Editing a nanobody against a RelE/ParE family toxin

The starting design is a 119-residue nanobody that lies across a group of strands and the neighboring loops of its target, a RelE/ParE family toxin from a type II toxin-antitoxin system in Alphaproteobacteria. Every structure and outcome here comes from computer prediction, not from an assay.

The target, possibly one domain of the full protein: MQPPVNVLQACFYMSKSGRQPVREWLLEMTREDRPTIGEDIKTLEYCWPVGMPRCRAIKGVRHMYEVRSNISDGRTARVLFLLNGGQMVLLHGFLK

The starting nanobody: QVQLVESGGGLVQAGGSLRLSCGASGTNAVIILMGWYRQASGKQRELVASIILDSIPDYADSVKGRFTISRDNAKNTVYLQMNSLKPEDTAVYYCKALVIAEGDEYDYWGQGTQVTVSS

Computed backbone of the complex, before any changes:
């Protein structure tokens, strides 16, 4: 069996000043929570399309979605991304 | 609760330039998309340009190569540099912001600024 081929390729949005907000946000996550978020993003890379509860489309912006991860202390990590030509461009992360 | 304030409109001769600005206030949430729509007298409001964060612009075909959108994410301010203006660009220009919070999408609009291009 050949190794699986990604359906999508995740990448970090980079601002004009060179900042990568999602990458920086992930580095602030604990060593417990960071892998959980990473695995949910990787699931989208290999298994796209993915529906609720893990992923939803954003109304009002075509090709924009949100991936959700259940992390420690009952919180949900949410990462906004844009699909562009086979890429998941990771735009913004936040906790709820 | 998000307030958008446009500035920079006015009267300009054909071939001239204007720079529109729109500042957003009233939220600590990240504003994912900001942009400009315009409405000429008797016509429907149409997209001119939008930008996701500071790097992913989209333009109407009629303005490509003449207009440039940019955004300062730290200030939540979007700019539209309008060059080589034509009388057909005459319209009220509206700022738009899209905020995404708690799984809901909220559009906010400014009051508009008049741009008039004379021949």

Numbering is sequential along each chain, without an antibody scheme. In CDR1, V30, I32 and L33 cover the target's H92, L80, M64 and V61. In CDR2, I52, L53 and I56 rest on the target's M64, L82, L91 and Y13, while D54 hydrogen-bonds to Y13 and the backbone of K16. CDR3 sets I100 against the target's L80, and its E102 and E105 form salt bridges with the target's K96 and R56. All edits are to the nanobody, and each mutant is compared with the current lead, initially this design.

Mutant 1. I52→A is computed to be favorable. The CDR2 isoleucine sits against the target's M64, L82 and L91, whereas alanine only grazes M64 and L91. Elsewhere, the nanobody's K96 gains a hydrogen bond to the target's G60 backbone, and its E105 gains a salt bridge with the target's R78. The smaller side chain may let the whole nanobody settle more closely. This mutant becomes the current lead.

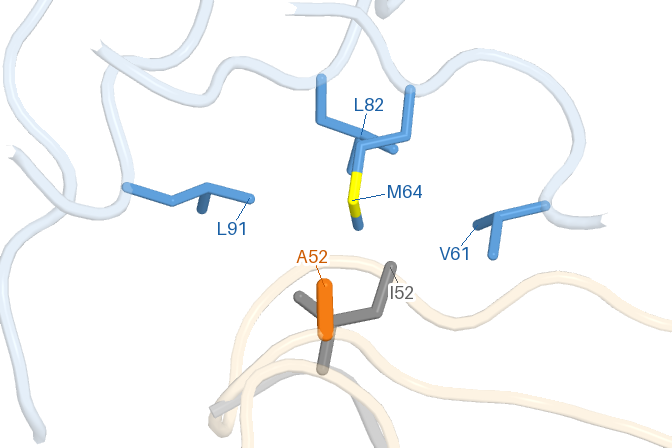
I52→A beside the target's V61, M64, L82 and L91, with the old side chain gray, the new one orange and target residues blue. Throughout, dashed lines are the polar contacts of just the one model drawn; the description keeps to bonds found in a majority of the models.

Mutant 2. L53→V + S55→R + D58→T + Y59→P comes out strongly unfavorable, and the model cannot place the nanobody with confidence. In the current lead, these CDR2 residues cover the target's Y13 and L91 and pair with its R62. Threonine removes the charge needed for that pairing, and proline could distort the backbone, but the four effects cannot be separated.

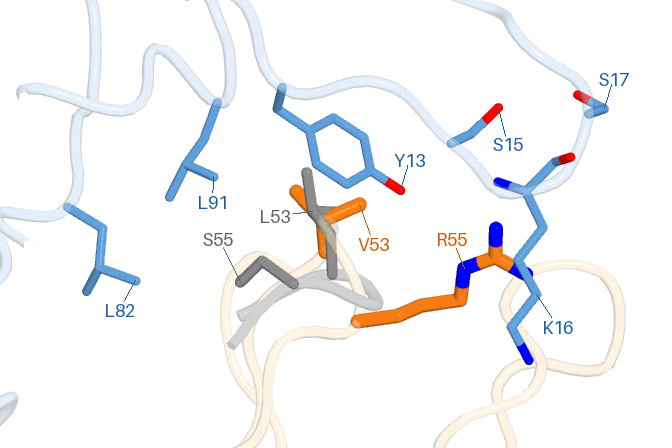
L53→V and S55→R, laid onto the earlier design's pose, near the target's Y13, K16, L82 and L91.

Mutant 3. For S55→M + K96→Y + D104→Q + E105→W, the computed effect is unfavorable. Methionine extends from the target's Y13 to L82 and V89, tyrosine meets V61, and tryptophan lies on R56 and I58. In exchange, CDR3 gives up salt bridges to the target's K96, R56 and R78, along with hydrogen bonds to G60 and R78. The added packing apparently fails to repay those combined polar losses.

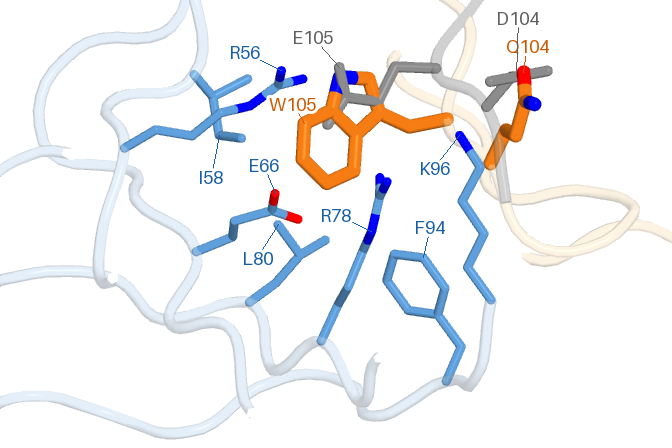
E105→W and D104→Q among the target's R56, I58, E66, R78 and K96.

Mutant 4. D58→K + L98→F + I100→F + E105→F is computed to be highly unfavorable, leaving no reliable pose. Lysine puts a positive charge where aspartate pairs with the target's R62. Three phenylalanines also enter CDR3, one replacing the isoleucine that rests on the target's L80 and F94. Repulsion, crowding or both could be responsible.

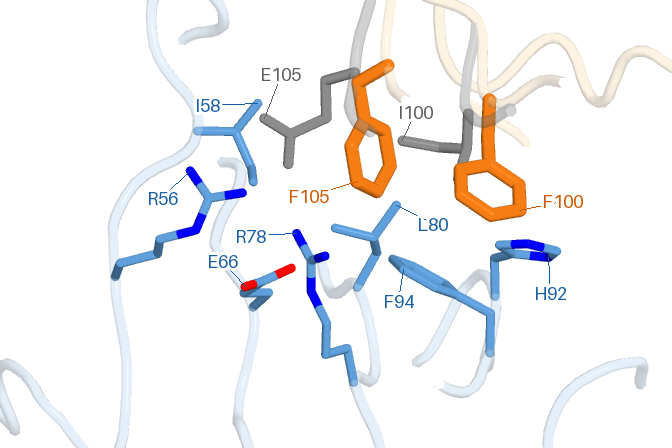
E105→F and I100→F, laid onto the earlier design's pose, near the target's R56, R78, L80 and F94.

Mutant 5. I56→L is computed to be neutral. In the current lead, this CDR2 isoleucine leans on the target's N84, while leucine lies against L82 and V89. These nonpolar partners suit leucine, yet the exchange brings no clear gain, and isoleucine stays.

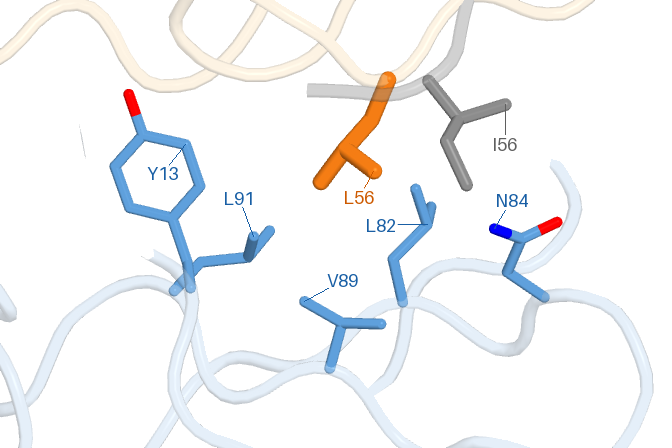
I56→L near the target's L82, N84 and V89.

Mutant 6. The prediction for D54→I is strongly unfavorable. The CDR2 aspartate hydrogen-bonds to the target's Y13 and nestles against Y13 and K16. Isoleucine cannot accept that bond, which may explain why no dependable pose emerges.

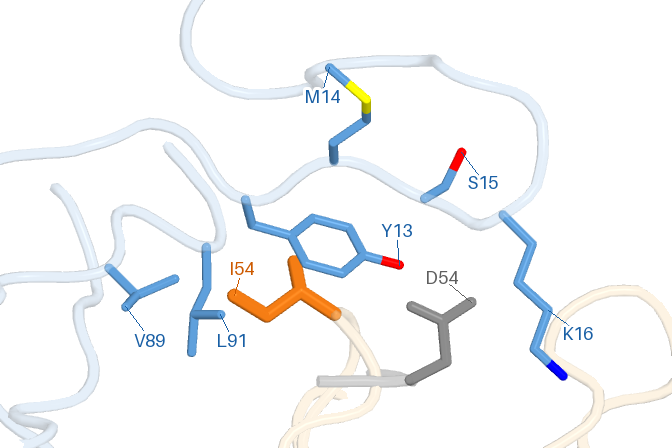
D54→I, laid onto the earlier design's pose, beside the target's Y13, M14, S15 and K16.

Mutant 7. D54→K is also computed to be very unfavorable, again with the placement uncertain. Lysine is polar, but it cannot stand in for aspartate as an acceptor for the target's Y13, and it brings a positive charge near the target's K16. Polarity alone seems insufficient here.

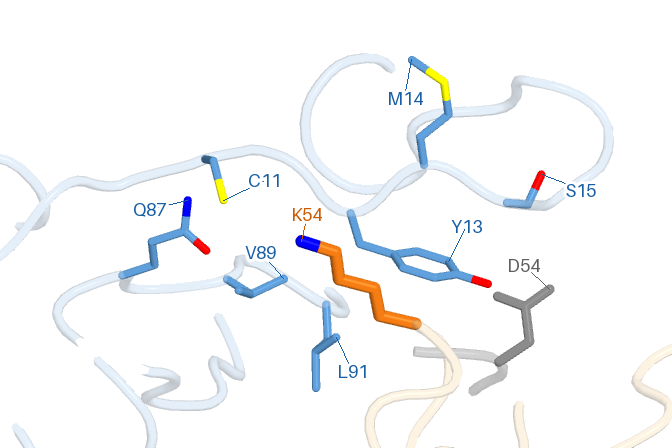
D54→K with the target's Y13, M14, S15 and L91.

Mutant 8. With A52→K + D54→G + E102→F + E105→D, the computed result is sharply unfavorable, and no trustworthy complex forms. A long, charged side chain replaces the alanine by the target's M64 and L91, and glycine removes the group that bonds to Y13. In CDR3, the acid reaching the target's R56 and R78 is shortened, and the one brushing its K96 turns aromatic. No single edit can be blamed from this mutant.

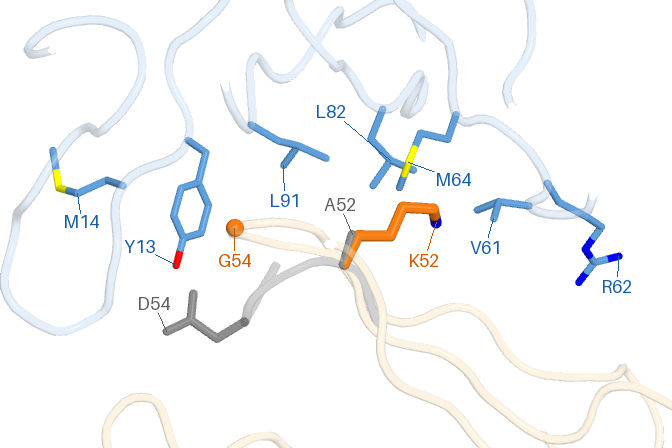
A52→K and D54→G, laid onto the earlier design's pose, near the target's Y13, M64, L82 and L91.

Mutant 9. I32→V makes no appreciable computed difference. Valine keeps this CDR1 position against the target's M64, L80 and H92, and the nanobody's A52 gains some packing with L91. Either branched hydrophobic residue seems to cover the patch adequately, and the current lead keeps isoleucine.

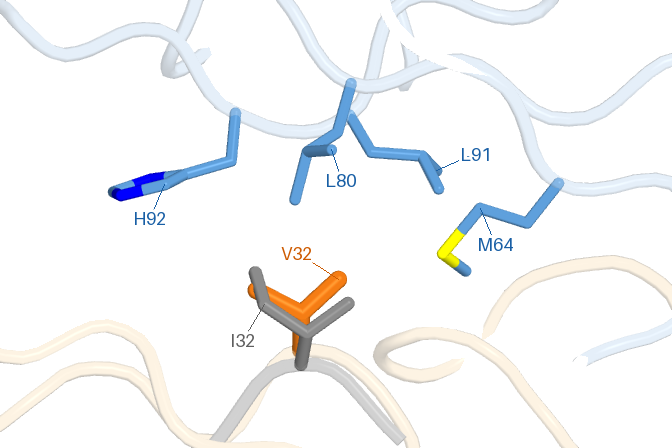
I32→V against the target's M64, L80, L91 and H92.

Mutant 10. L33→M + L53→M + Y59→Q + K96→S is computed to be unfavorable. The methionines keep the leucines' target partners, V61 for position 33 and Y13 and L91 for position 53. Glutamine loses a faint contact with the target's R62, and serine loses the hydrogen bond to its G60 backbone. That bond is a plausible cause, though the flexible methionines might also pack less well.

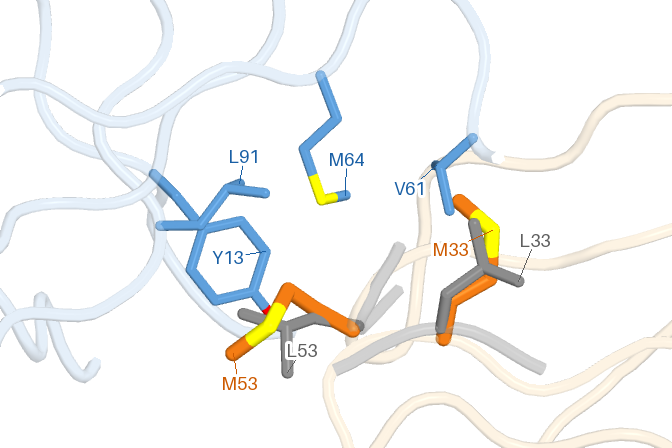
L53→M and L33→M with the target's Y13, V61, M64 and L91.

Mutant 11. On its own, D54→G is computed to be strongly unfavorable and yields no convincing pose. Glycine adds neither bulk nor positive charge. Since it fares as poorly as isoleucine and lysine, the likely common cause is losing the aspartate and its hold on the target's Y13 and K16.

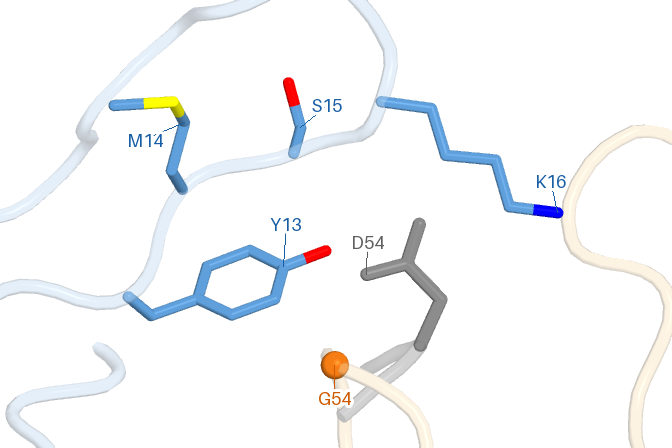
D54→G beside the target's Y13, M14, S15 and K16.

Mutant 12. I56→T has an unfavorable computed effect. Threonine contacts the target's L82 instead of N84. Meanwhile, the nanobody's D54 slips from the target's Y13 and K16 toward L91, and the nanobody's K96 loses its bond to G60. A smaller, more polar residue at position 56 may support the pose less well.

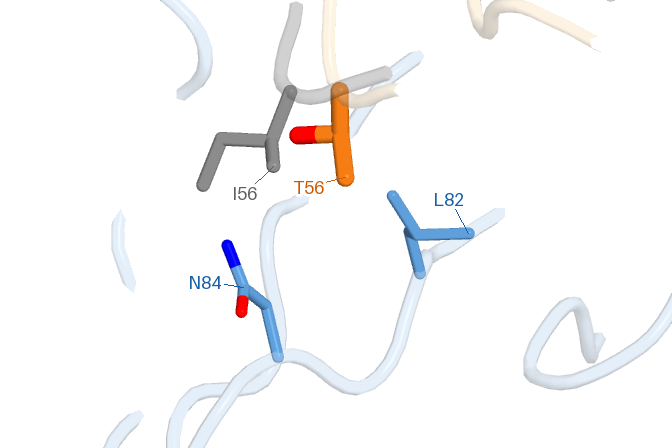
I56→T near the target's L82 and N84.

Mutant 13. I56→M is neutral in the computation. Methionine leaves the target's N84 and spreads over L82, V89 and L91, while the nanobody's E105 loses its salt bridge to R78. Together with the leucine and threonine results, this suggests that position 56 wants a sizable nonpolar side chain of no particular shape. The current lead is unchanged.

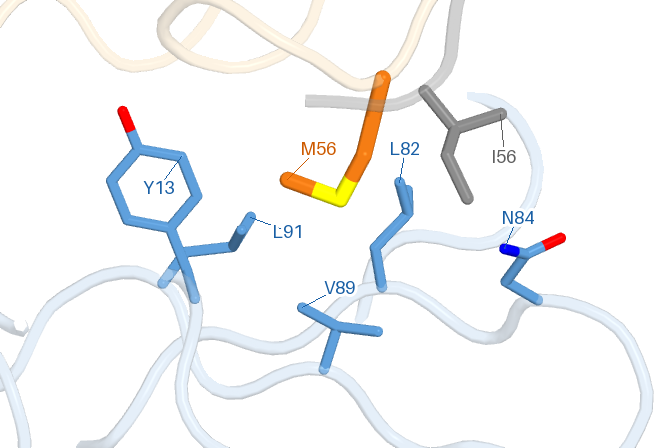
I56→M among the target's L82, N84, V89 and L91.

Mutant 14. D58→N is computed to be unfavorable. Asparagine nearly matches the CDR2 aspartate in shape but lacks its charge, and the salt bridge with the target's R62 fades to a glancing contact. The nanobody's E105 also lets go of the target's R78. Mutant 13 tolerates that second loss, so the R62 pairing is the likelier explanation.

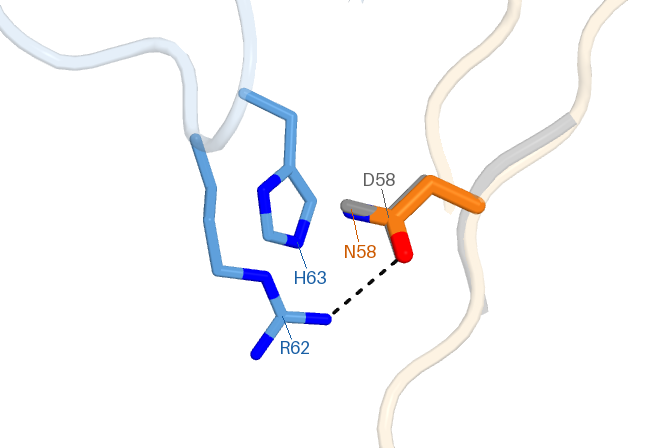
D58→N beside the target's R62 and H63.

Mutant 15. A52→S proves strongly unfavorable in the prediction. Serine just brushes the target's L82, where alanine grazes M64 and L91. The neighboring nanobody residues shift too: L53 leaves the target's L91, and D54 abandons Y13 and K16 for V89. A hydroxyl is probably a poor match for this oily surface, so position 52 appears to need a residue that is both small and nonpolar.

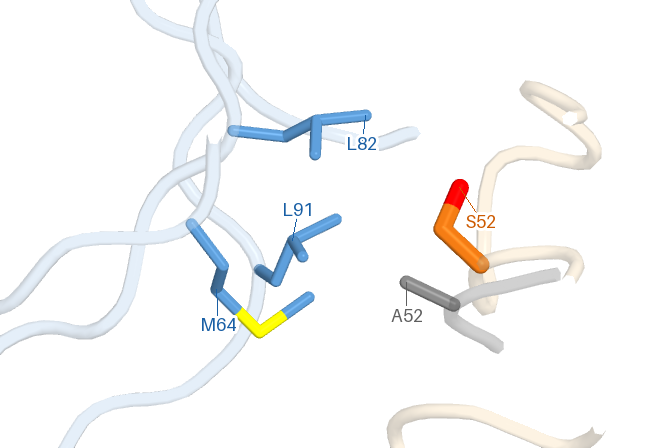
A52→S facing the target's M64, L82 and L91.

Mutant 16. I56→E + Y59→R + L98→A + G103→T is computed to be heavily unfavorable, with no well-defined pose. Position 56 becomes charged, and arginine arrives next to the target's own R62. In CDR3, alanine shortens a residue near the target's I58, V61 and M64, and threonine replaces the glycine whose backbone bonds to R78. Any of these could contribute.

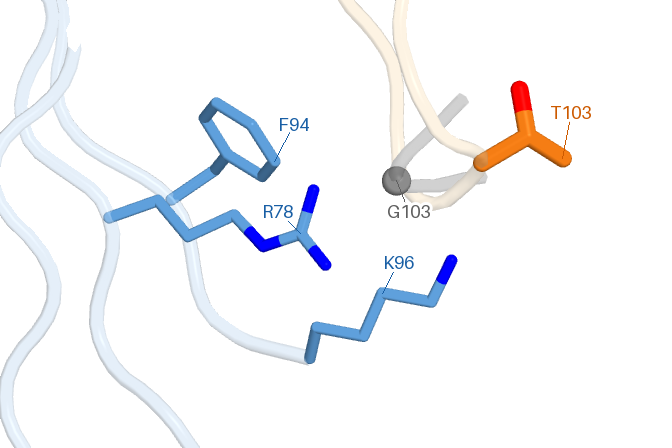
G103→T near the target's R78, F94 and K96.

Mutant 17. The computed outcome of D54→N + I56→V + D58→E + D104→T is strongly unfavorable. Glutamate preserves the salt bridge to the target's R62, but asparagine makes no hydrogen bond to Y13 and valine only skims L82 and N84. Threonine gives up the salt bridge with the target's K96. The earlier single edits make position 54 a suspect, although this mutant does not isolate it.

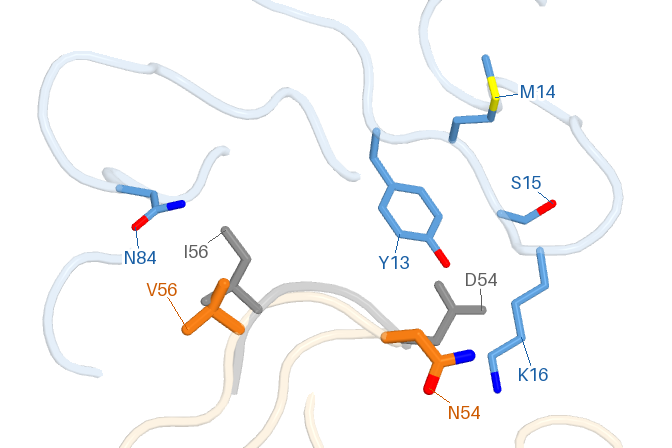
D54→N and I56→V near the target's Y13, K16 and N84.

Mutant 18. I100→V is computed to be favorable. The CDR3 isoleucine rests on the target's L80 and F94, while valine rests on H92 and F94. The nanobody's D104 also gains a salt bridge with the target's R78. Removing one carbon may let the loop sit more comfortably on the strands. This mutant becomes the current lead, carrying I52→A with it.

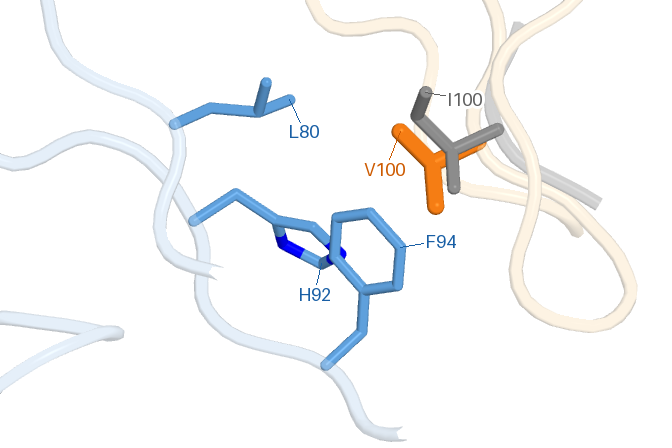
I100→V against the target's L80, H92 and F94.

Mutant 19. A29→F + V30→T + E105→I + D107→N comes out favorable in the computation. Isoleucine keeps the glutamate's packing on the target's F94, giving up salt bridges with R56 and R78 but ending a like-charge encounter with E66. The nanobody's L98 now settles against the target's V61 and M64. The other edits change few contacts: threonine still meets the target's H92, asparagine still grazes K59, and position 29 has no lasting partner. Relief of repulsion and better packing may explain the gain, but the credit belongs to the group, and all four edits are kept.

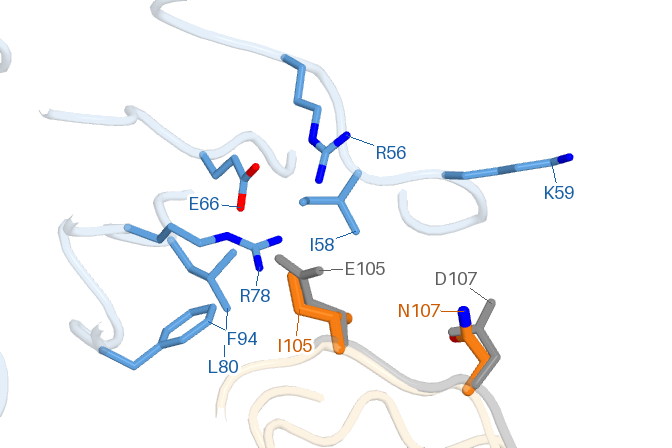
E105→I and D107→N near the target's R56, K59, E66, R78 and F94.

The best design overall is mutant 19, which carries A29→F + V30→T + I52→A + I100→V + E105→I + D107→N. It is computed to be far more favorable than the start, and its interface is predicted with confidence.

The final nanobody: QVQLVESGGGLVQAGGSLRLSCGASGTNFTIILMGWYRQASGKQRELVASIALDSIPDYADSVKGRFTISRDNAKNTVYLQMNSLKPEDTAVYYCKALVVAEGDIYNYWGQGTQVTVSS

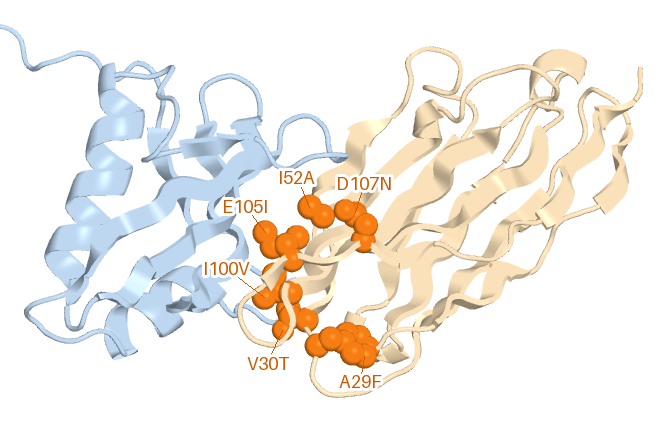
The whole final complex, with the target pale blue, the nanobody pale orange and the side chains that differ from the start as orange spheres.

For this target, the predictions favor a closely fitted nonpolar center held by a few polar contacts. The target's M64, L80, L82, L91, H92 and F94 form that center. On the nanobody, they suit alanine at 52, valine at 100, isoleucine or valine at 32, and isoleucine, leucine or methionine at 56. L53 and L98 add further cover in the final model.

Around the center, the predictions favor keeping the nanobody's D54 for the target's Y13 and K16, and a negative charge at position 58 for the target's R62. The final model also has the nanobody's K96 and framework Y37 bonding to the target's G60 backbone, and its G103 and D104 engaging R78, though none of these is tested alone. Position 105, near the target's E66, can do without an acid, at least alongside the edits that accompany isoleucine there.

The predictions argue against replacing the nanobody's D54, neutralizing its D58, or putting small polar residues at 52 or 56. They also give little reason to add bulk, since both single edits computed to be favorable make a hydrophobic side chain smaller.